# Tuning a minibinder against a viral DNMP kinase

The target is a deoxynucleoside monophosphate (DNMP) kinase from the Marseilleviridae virus family, or possibly one domain of it. The binding site takes in a β-strand, the C-terminal helix and nearby loops.

Target sequence: MRVAFGPFMRSGKDTACLFLQKEYGGKILSFSWLLYKACNQLQETLGIPVEKDRNLLLQVGAYAKEKDPLVFVKQVREQIELNREGNIFVSDVRRKEEADMLKTQGFILIKILRDVPREYSEMEEKASALDVWDIVLDNNGTLQDFEESLKLILSR

Starting binder, 78 residues: MSLYDEIREILEELYRKYGIPAQVTLDPRSGDGRRYAFILTFEDRGRERVYVASAASEEALAERIRRLFRDALRQLRR

Predicted complex (target, then binder):
Amino acid sequence: MRVAFGPFMRSGKDTACLFLQKEYGGKILSFSWLLYKACNQLQETLGIPVEKDRNLLLQVGAYAKEKDPLVFVKQVREQIELNREGNIFVSDVRRKEEADMLKTQGFILIKILRDVPREYSEMEEKASALDVWDIVLDNNGTLQDFEESLKLILSR
Amino acid sequence: MSLYDEIREILEELYRKYGIPAQVTLDPRSGDGRRYAFILTFEDRGRERVYVASAASEEALAERIRRLFRDALRQLRR
């Protein structure tokens, strides 16, 4: 099975991927993984503390996309192609190019809705409005409600 | 307002305002019989749309259905 989740922070995307991995086995992939790895290696090489640095992420990300606009998409595509036989879950779909690539790989794209005490970012609102979401799933109940909904979607 | 009234209003609005004949599944899940699963399926501009919620009571499910339909309306208006 090939399932991807987005776009809202703290909507339960990571919980969904971990549940599916526990229940069915497979790999969890992320579009952000390569950027975090690159930033951590840069900090290590320069001898500065390895930590989340928003400005570093923005600058390294911008440089990487200037050289190859699809670099972060390609790394996920390569991992998908290496795992043709296994289940794959993607935790962080937020851009059209990500969604488009995943659809060519046979993914079902799931938007998770959860009320959170914050305003959505412009990126999250734009991503939610994309015409890419195959299923919209409510996560405003219990964990059991959410897990049962995930099982229902997969048994369709 | 009952769960069934809520579902009827959703189906009527989709049909009346958008001309969409939607399908709803409202079933206890196999082996339990104590939980409600809601699946709303319809076609919008050549694309299948699916909305899913689950709850342990009709009242809880009705609340979640209202939220799901609000998202559906936002998508239909684009």
């Amino acid at each position: 099975m090939r399932v991807a989740f987005g776009p809202f922070m703290r909507s339960g995307k990571d919980t969904a991927c971990l549940f599916l991995q526990k229940e069915y086995g497979g790999k969890i992939l992320s579009f952000s993984w390569l950027l975090y790895k690159a930033c951590n290696q840069l900090q290590e090489t320069l001898g500065i503390p390895v930590e989340k640095d928003r400005n570093l992420l923005l600058q390294v990300g911008a440089y990487a996309k200037e050289k190859d606009p699809l670099v972060f998409v390609k790394q996920v595509r390569e991992q998908i192609e290496l795992n043709r036989e296994g289940n794959i879950f993607v935790s962080d779909v937020r851009r059209k190019e990500e969604a488009d690539m995943l659809k060519t790989q046979g993914f079902i794209l799931i938007k998770i809705l959860r009320d959170v005490p914050r305003e959505y970012s412009e990126m999250e609102e734009k991503a939610s409005a994309l015409d890419v979401w195959d299923i919209v799933l409510d996560n405003n109940g219990t964990l059991q409600d959410f897990e049962e909904s995930l099982k229902l979607i997969l048994s369709r | 307002m009952s769960l069934y009234d809520e579902i009827r209003e959703i189906l009527e609005e989709l049909y009346r305002k958008y001309g969409i004949p939607a399908q709803v599944t409202l079933d206890p899940r196999s082996g339990d019989g104590r939980r409600y699963a809601f699946i709303l399926t319809f076609e919008d501009r050549g694309r299948e749309r699916v909305y899913v919620a689950s709850a342990a009571s009709e009242e809880a499910l009705a609340e979640r259905i209202r939220r799901l339909f609000r998202d559906a309306l936002r998508q239909l208006r684009r």

The binder's third strand pairs with the target's backbone at Val136 and Asp138, while its second helix lies across the neighbouring surface. All structures and effects described here come from computation, so they are plausible predictions that no measurement has checked.

Each mutant is built on the best design so far, called the reference, and compared with it.

## 1. Pro28Val

Introduced into the binder, Pro28Val improves the predicted affinity, and the mutant becomes the reference. Neither residue makes steady contact with the target from this spot on the first strand. Valine suits a β-strand better than proline and may settle the sheet. Elsewhere, binder Ser54 gains packing against target Asp145 and a hydrogen bond to Ser149.

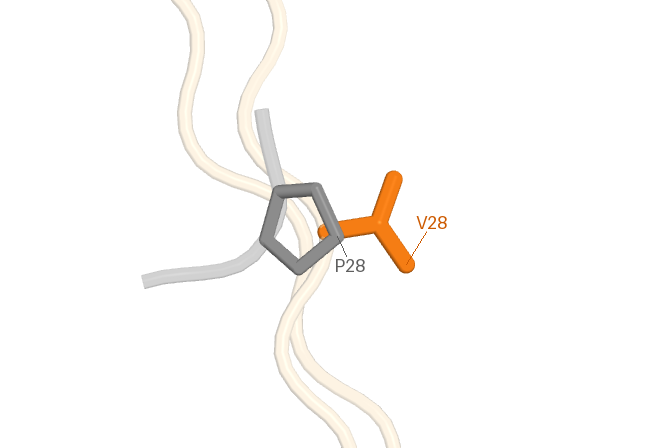
Pro28Val, with the old side chain gray and the new one orange; target residues, blue in close-ups, are too distant to appear here. Only one of the repeated predictions is pictured each time, with dashes for its possible hydrogen bonds; some don't hold up in repeat predictions, and the text doesn't count them.

## 2. Arg47Trp

The computed binding call for Arg47Trp is a loss. On the third strand, arginine forms salt bridges with target Asp131 and Asp134 and hydrogen-bonds to the Asp131 backbone. Tryptophan trades these for contact with target Val132. The acidic loop apparently prefers a positive partner, even with target Lys103 nearby.

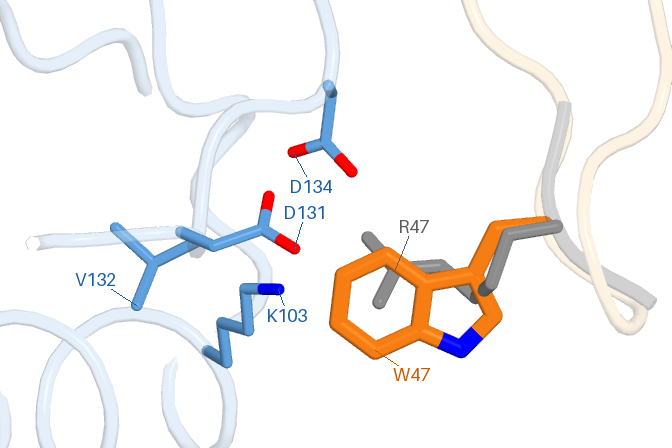
Arg47Trp beside target Lys103, Asp131, Val132 and Asp134.

## 3. Ser54Thr

Under Ser54Thr, the modelled affinity hardly moves, so the reference stays. Both versions of this third-strand residue hydrogen-bond to target Ser149. Threonine also rests against that serine and bonds to the backbone of target Asp145, which may just exchange one workable arrangement for another.

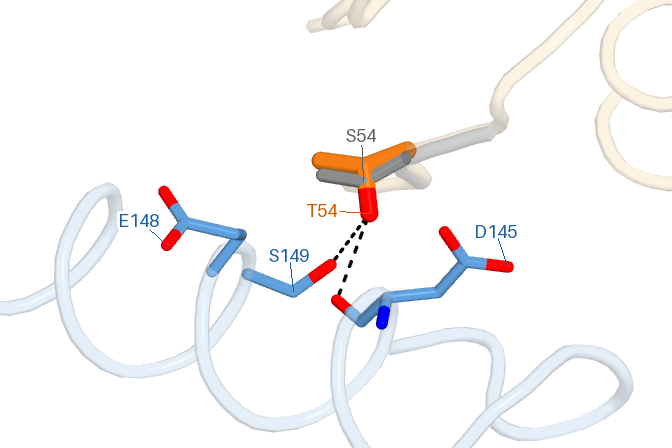
Ser54Thr with target Asp145, Glu148 and Ser149.

## 4. Tyr4Glu

Applied to the reference, Tyr4Glu is predicted to favor binding and is carried forward. This first-helix position has no lasting target contact before or after. Binder Arg78 picks up a hydrogen bond to the backbone of target Ala129, but the contacts offer no direct explanation for the gain.

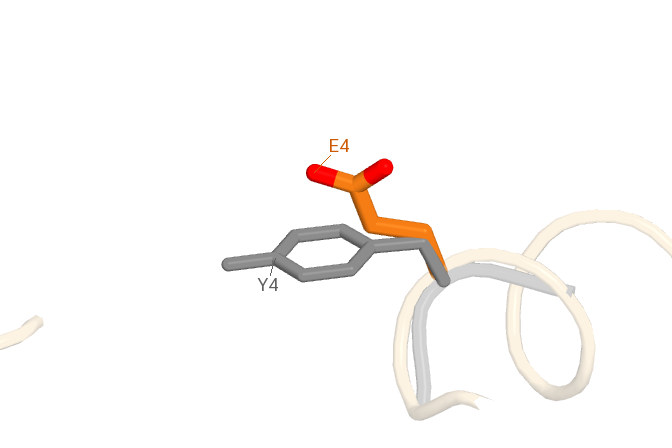
Tyr4Glu, with no target residue near enough to draw.

## 5. Ala53Leu

The modelled interaction of the Ala53Leu mutant loses strength against the reference. The third-strand alanine only grazes target Asp138 and Ser149, whereas leucine presses on Asp138. Binder Arg64 and Arg67 stop packing against target Asp138 and Asn140, respectively, suggesting that the added bulk crowds a polar cluster.

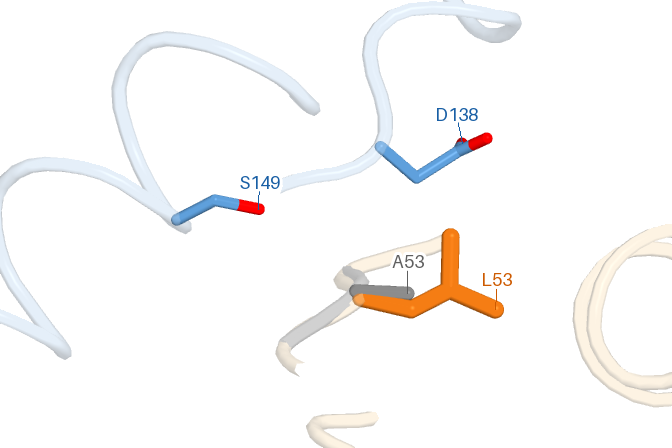
Ala53Leu next to target Asp138 and Ser149.

## 6. Asp71Glu

Asp71Glu leaves the predicted affinity essentially conserved and is not adopted. From the second helix, either acid pairs with target Lys111 and leans on Leu113. Glutamate also reaches target Val136, with no evident benefit.

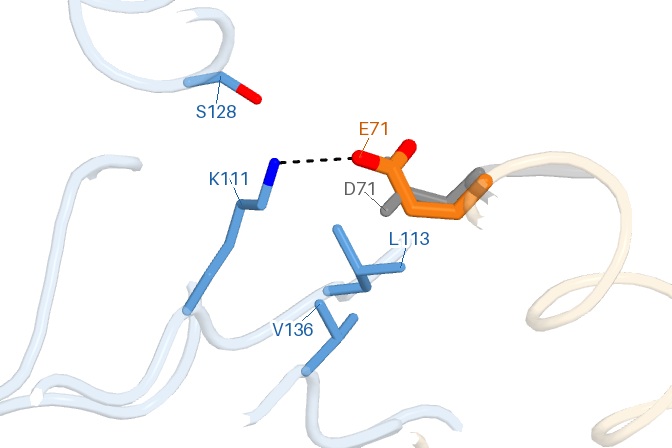
Asp71Glu among target Lys111, Leu113, Ser128 and Val136.

## 7. Thr41Ser

The computed call for Thr41Ser is no real change, and threonine stays. It merely brushes target Arg156 from the second strand, so there is probably little to lose when serine gives up that contact.

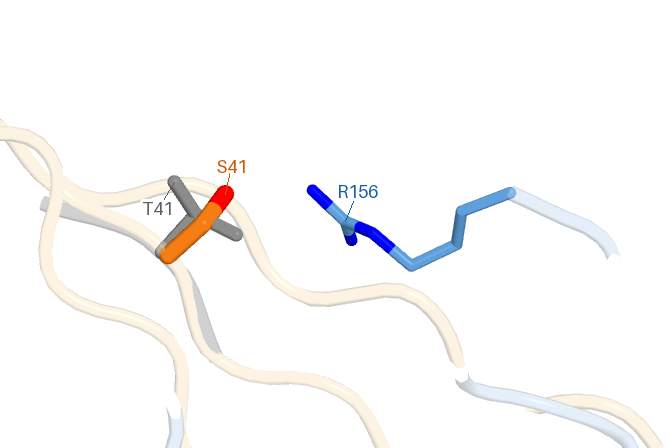
Thr41Ser near target Arg156.

## 8. Arg49Val, Asp71Leu and Gln75Gly

Under Arg49Val, Asp71Leu and Gln75Gly together, the predicted affinity moves sharply downward. Valine on the third strand loses the salt bridge to target Asp131. Leucine still touches target Leu113 but cannot pair with Lys111, and it meets the charged Asp115. Glycine removes only glancing contacts, though it may loosen the second helix. Lost charge pairs are a plausible cause, but the mutations' effects cannot be separated.

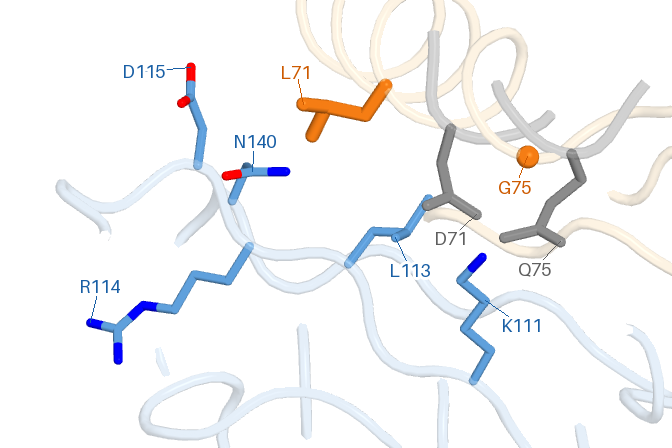
Asp71Leu and Gln75Gly, with the old binder overlaid on the new pose, near target Lys111, Leu113 and Asp115.

## 9. Arg29Lys, Arg47Phe and Asp71Val

Applied together, Arg29Lys, Arg47Phe and Asp71Val are expected to disfavor binding. Lysine preserves the first strand's salt bridge to target Glu148. Phenylalanine lets go of target Asp131, and valine keeps contact with target Leu113 while dropping the bridge to Lys111. The hydrophobic replacements are the likelier culprits, although neither is tested alone.

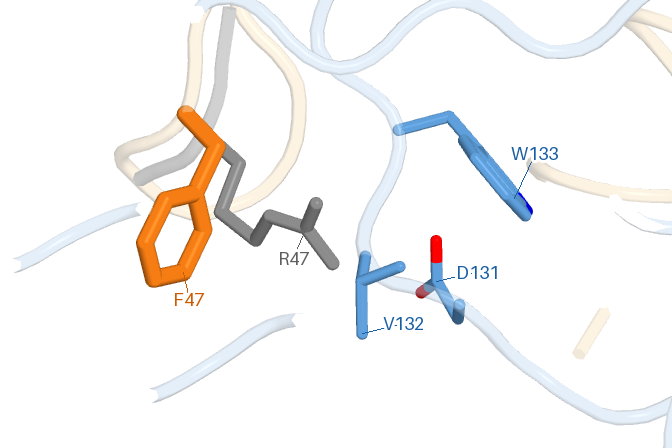
Arg47Phe beside target Asp131, Val132 and Trp133.

## 10. Glu9Ser, Ser54Thr and Ala56Gly

With Glu9Ser, Ser54Thr and Ala56Gly, the modelled interaction gains strength, and all three enter the reference. Binder Thr54 nestles against target Glu148 and Ser149, hydrogen-bonding to Ser149 and the Asp145 backbone. Binder Arg35 gains a salt bridge to target Glu148.

Position 9, on the first helix, has no steady target contact, and loop position 56 skims target Asp145 either way. Since Ser54Thr alone was neutral in an earlier reference, the gain may come from its companions or from the combination.

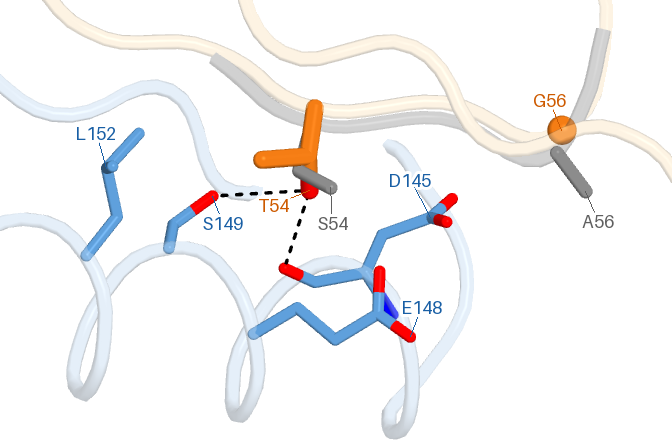
Ser54Thr and Ala56Gly with target Asp145, Glu148, Ser149 and Leu152.

## 11. Arg78Gln

Introduced at the binder's C-terminus, Arg78Gln gives about the same predicted affinity and is not kept. Glutamine loses a hydrogen bond to the backbone of target Ser128 but retains the bond and packing at Ala129. The positive charge seems dispensable here.

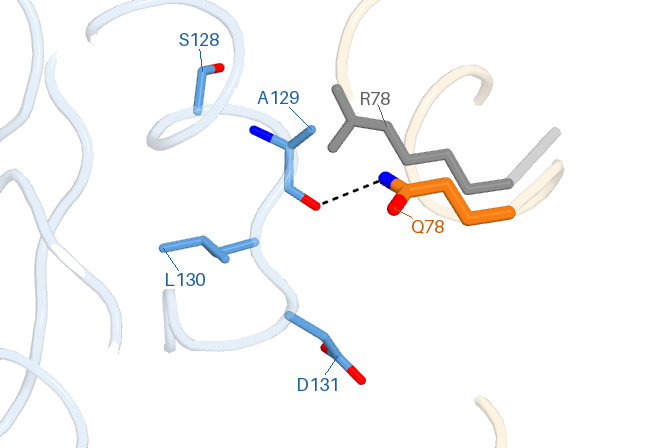
Arg78Gln alongside target Ser128, Ala129, Leu130 and Asp131.

## 12. Val50Ile

The binding prediction for Val50Ile is no appreciable change, so valine remains. Isoleucine gives up packing against target Arg156 but keeps the contact with Ile135 and the backbone pairing with Val136. Both β-branched residues presumably suit the third strand.

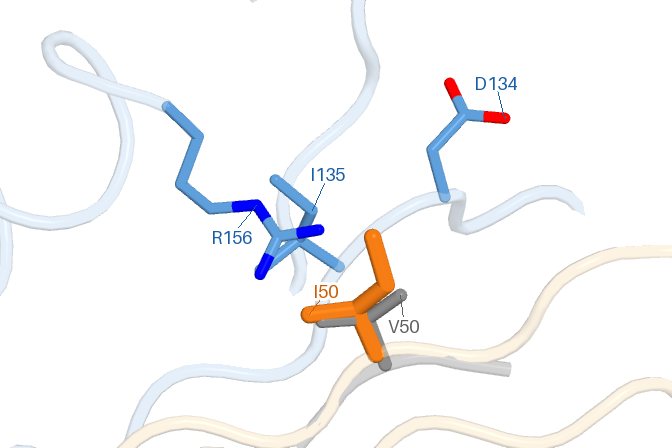
Val50Ile with target Asp134, Ile135 and Arg156.

## 13. Arg35Glu, Val52Arg and Thr54Ser

Under Arg35Glu, Val52Arg and Thr54Ser, the computed affinity falls steeply. The mutant cannot be placed reliably on the target, leaving only the old contacts as clues. Glutamate reverses a second-strand charge that paired with target Asp145 and Glu148, while arginine brings charge to the spot where valine met target Leu137 and Ile153. Either could be costly. Restoring serine looks milder, as earlier references carried it.

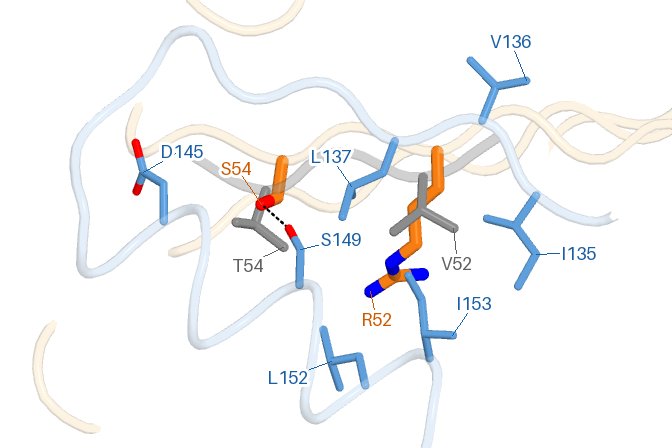
Val52Arg and Thr54Ser near target Leu137, Asp145, Ser149 and Ile153.

## 14. Arg29Glu

Applied to the reference, Arg29Glu is predicted to be roughly binding-neutral and is left behind. The salt bridge to target Glu148 disappears, and glutamate finds no steady partner. That bridge may be redundant, since binder Arg35 also pairs with this target residue.

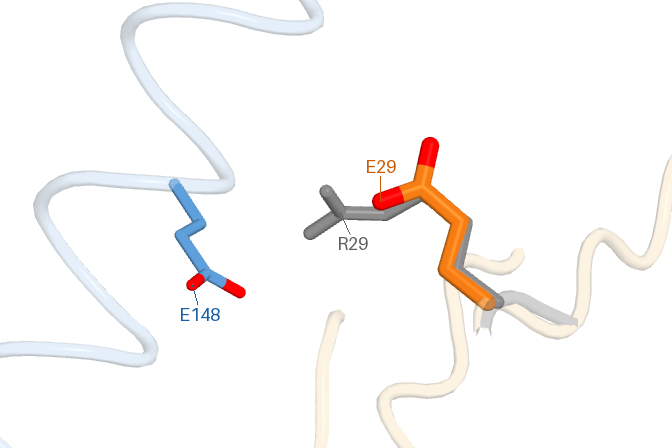
Arg29Glu and target Glu148.

## 15. Val52Trp

The modelled interaction of the Val52Trp mutant is far weaker than the reference's. Tryptophan keeps the backbone bonds to target Val136 and Asp138, and extends its packing beyond Leu137 and Ile153 to Leu152 and Arg156. However, binder Ile39, Val50 and Thr54 lose their packing against target Leu152, Arg156 and Glu148, respectively. The large ring probably wedges its neighbours away.

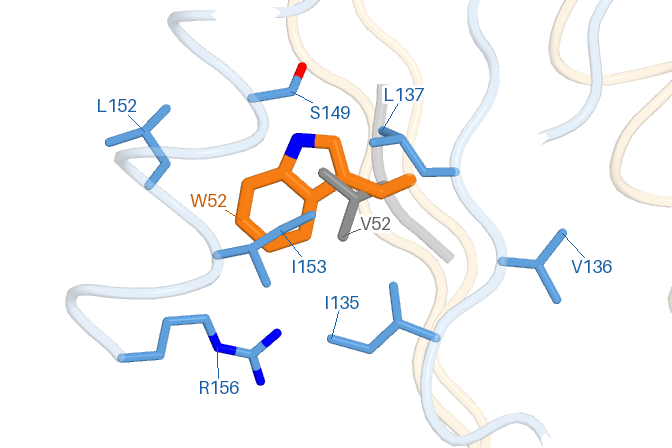
Val52Trp among target Leu137, Leu152, Ile153 and Arg156.

## 16. Tyr51Val

Introduced into the third strand, Tyr51Val severely compromises the predicted affinity. Tyrosine lies against target Val136, which the shorter valine scarcely reaches. Although new polar contacts appear elsewhere, binder Arg35 and Thr54 lose their hold on target Glu148, hinting that the ring helps position the whole sheet.

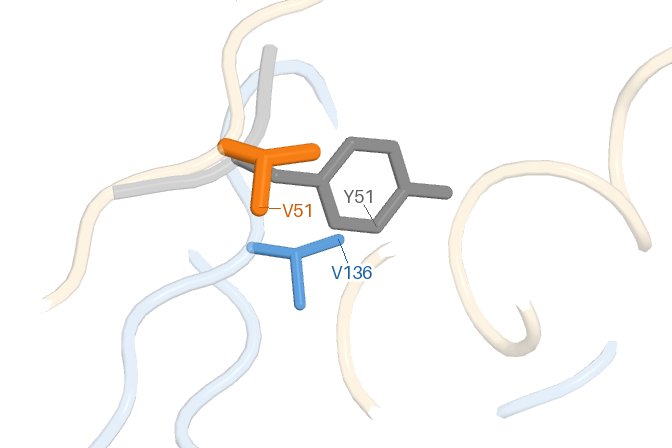
Tyr51Val beside target Val136.

## The final design

The best design is mutant 10, which carries Tyr4Glu, Glu9Ser, Pro28Val, Ser54Thr and Ala56Gly. It is predicted to bind far better than the starting design.

Final sequence: MSLEDEIRSILEELYRKYGIPAQVTLDVRSGDGRRYAFILTFEDRGRERVYVATAGSEEALAERIRRLFRDALRQLRR

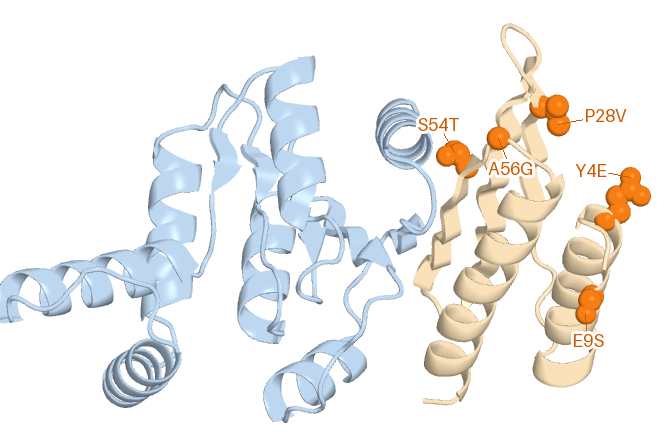
The final complex, with the target pale blue, the binder pale orange and side chains that differ from the start as orange spheres.

## What this target wants

The predictions favor a binder strand paired with the target's backbone and fitted with carefully sized side chains: valine or isoleucine at 50, tyrosine at 51, a compact valine at 52 and a small alanine at 53. A hydroxyl at 54 suits target Ser149, and binder Ile39 covers target Leu152.

Around that core, they favor complementary charges. Binder Arg47 and Arg49 face target Asp131, and binder Arg35 faces target Asp145 and Glu148. Binder Arg64 and Arg67, never mutated here, meet target Asp138. Either acid at binder position 71 serves target Lys111, while the charges at binder positions 29 and 78 appear optional.

Most retained mutations make little or no target contact, so the supporting fold is worth exploring. At the interface, the predictions argue against bulk at 52 or 53, shrinking Tyr51 to valine and placing an aromatic at 47. On the less direct evidence of combined mutations, they also discourage a charge at 52 and removing or reversing the charges at 35, 49 and 71.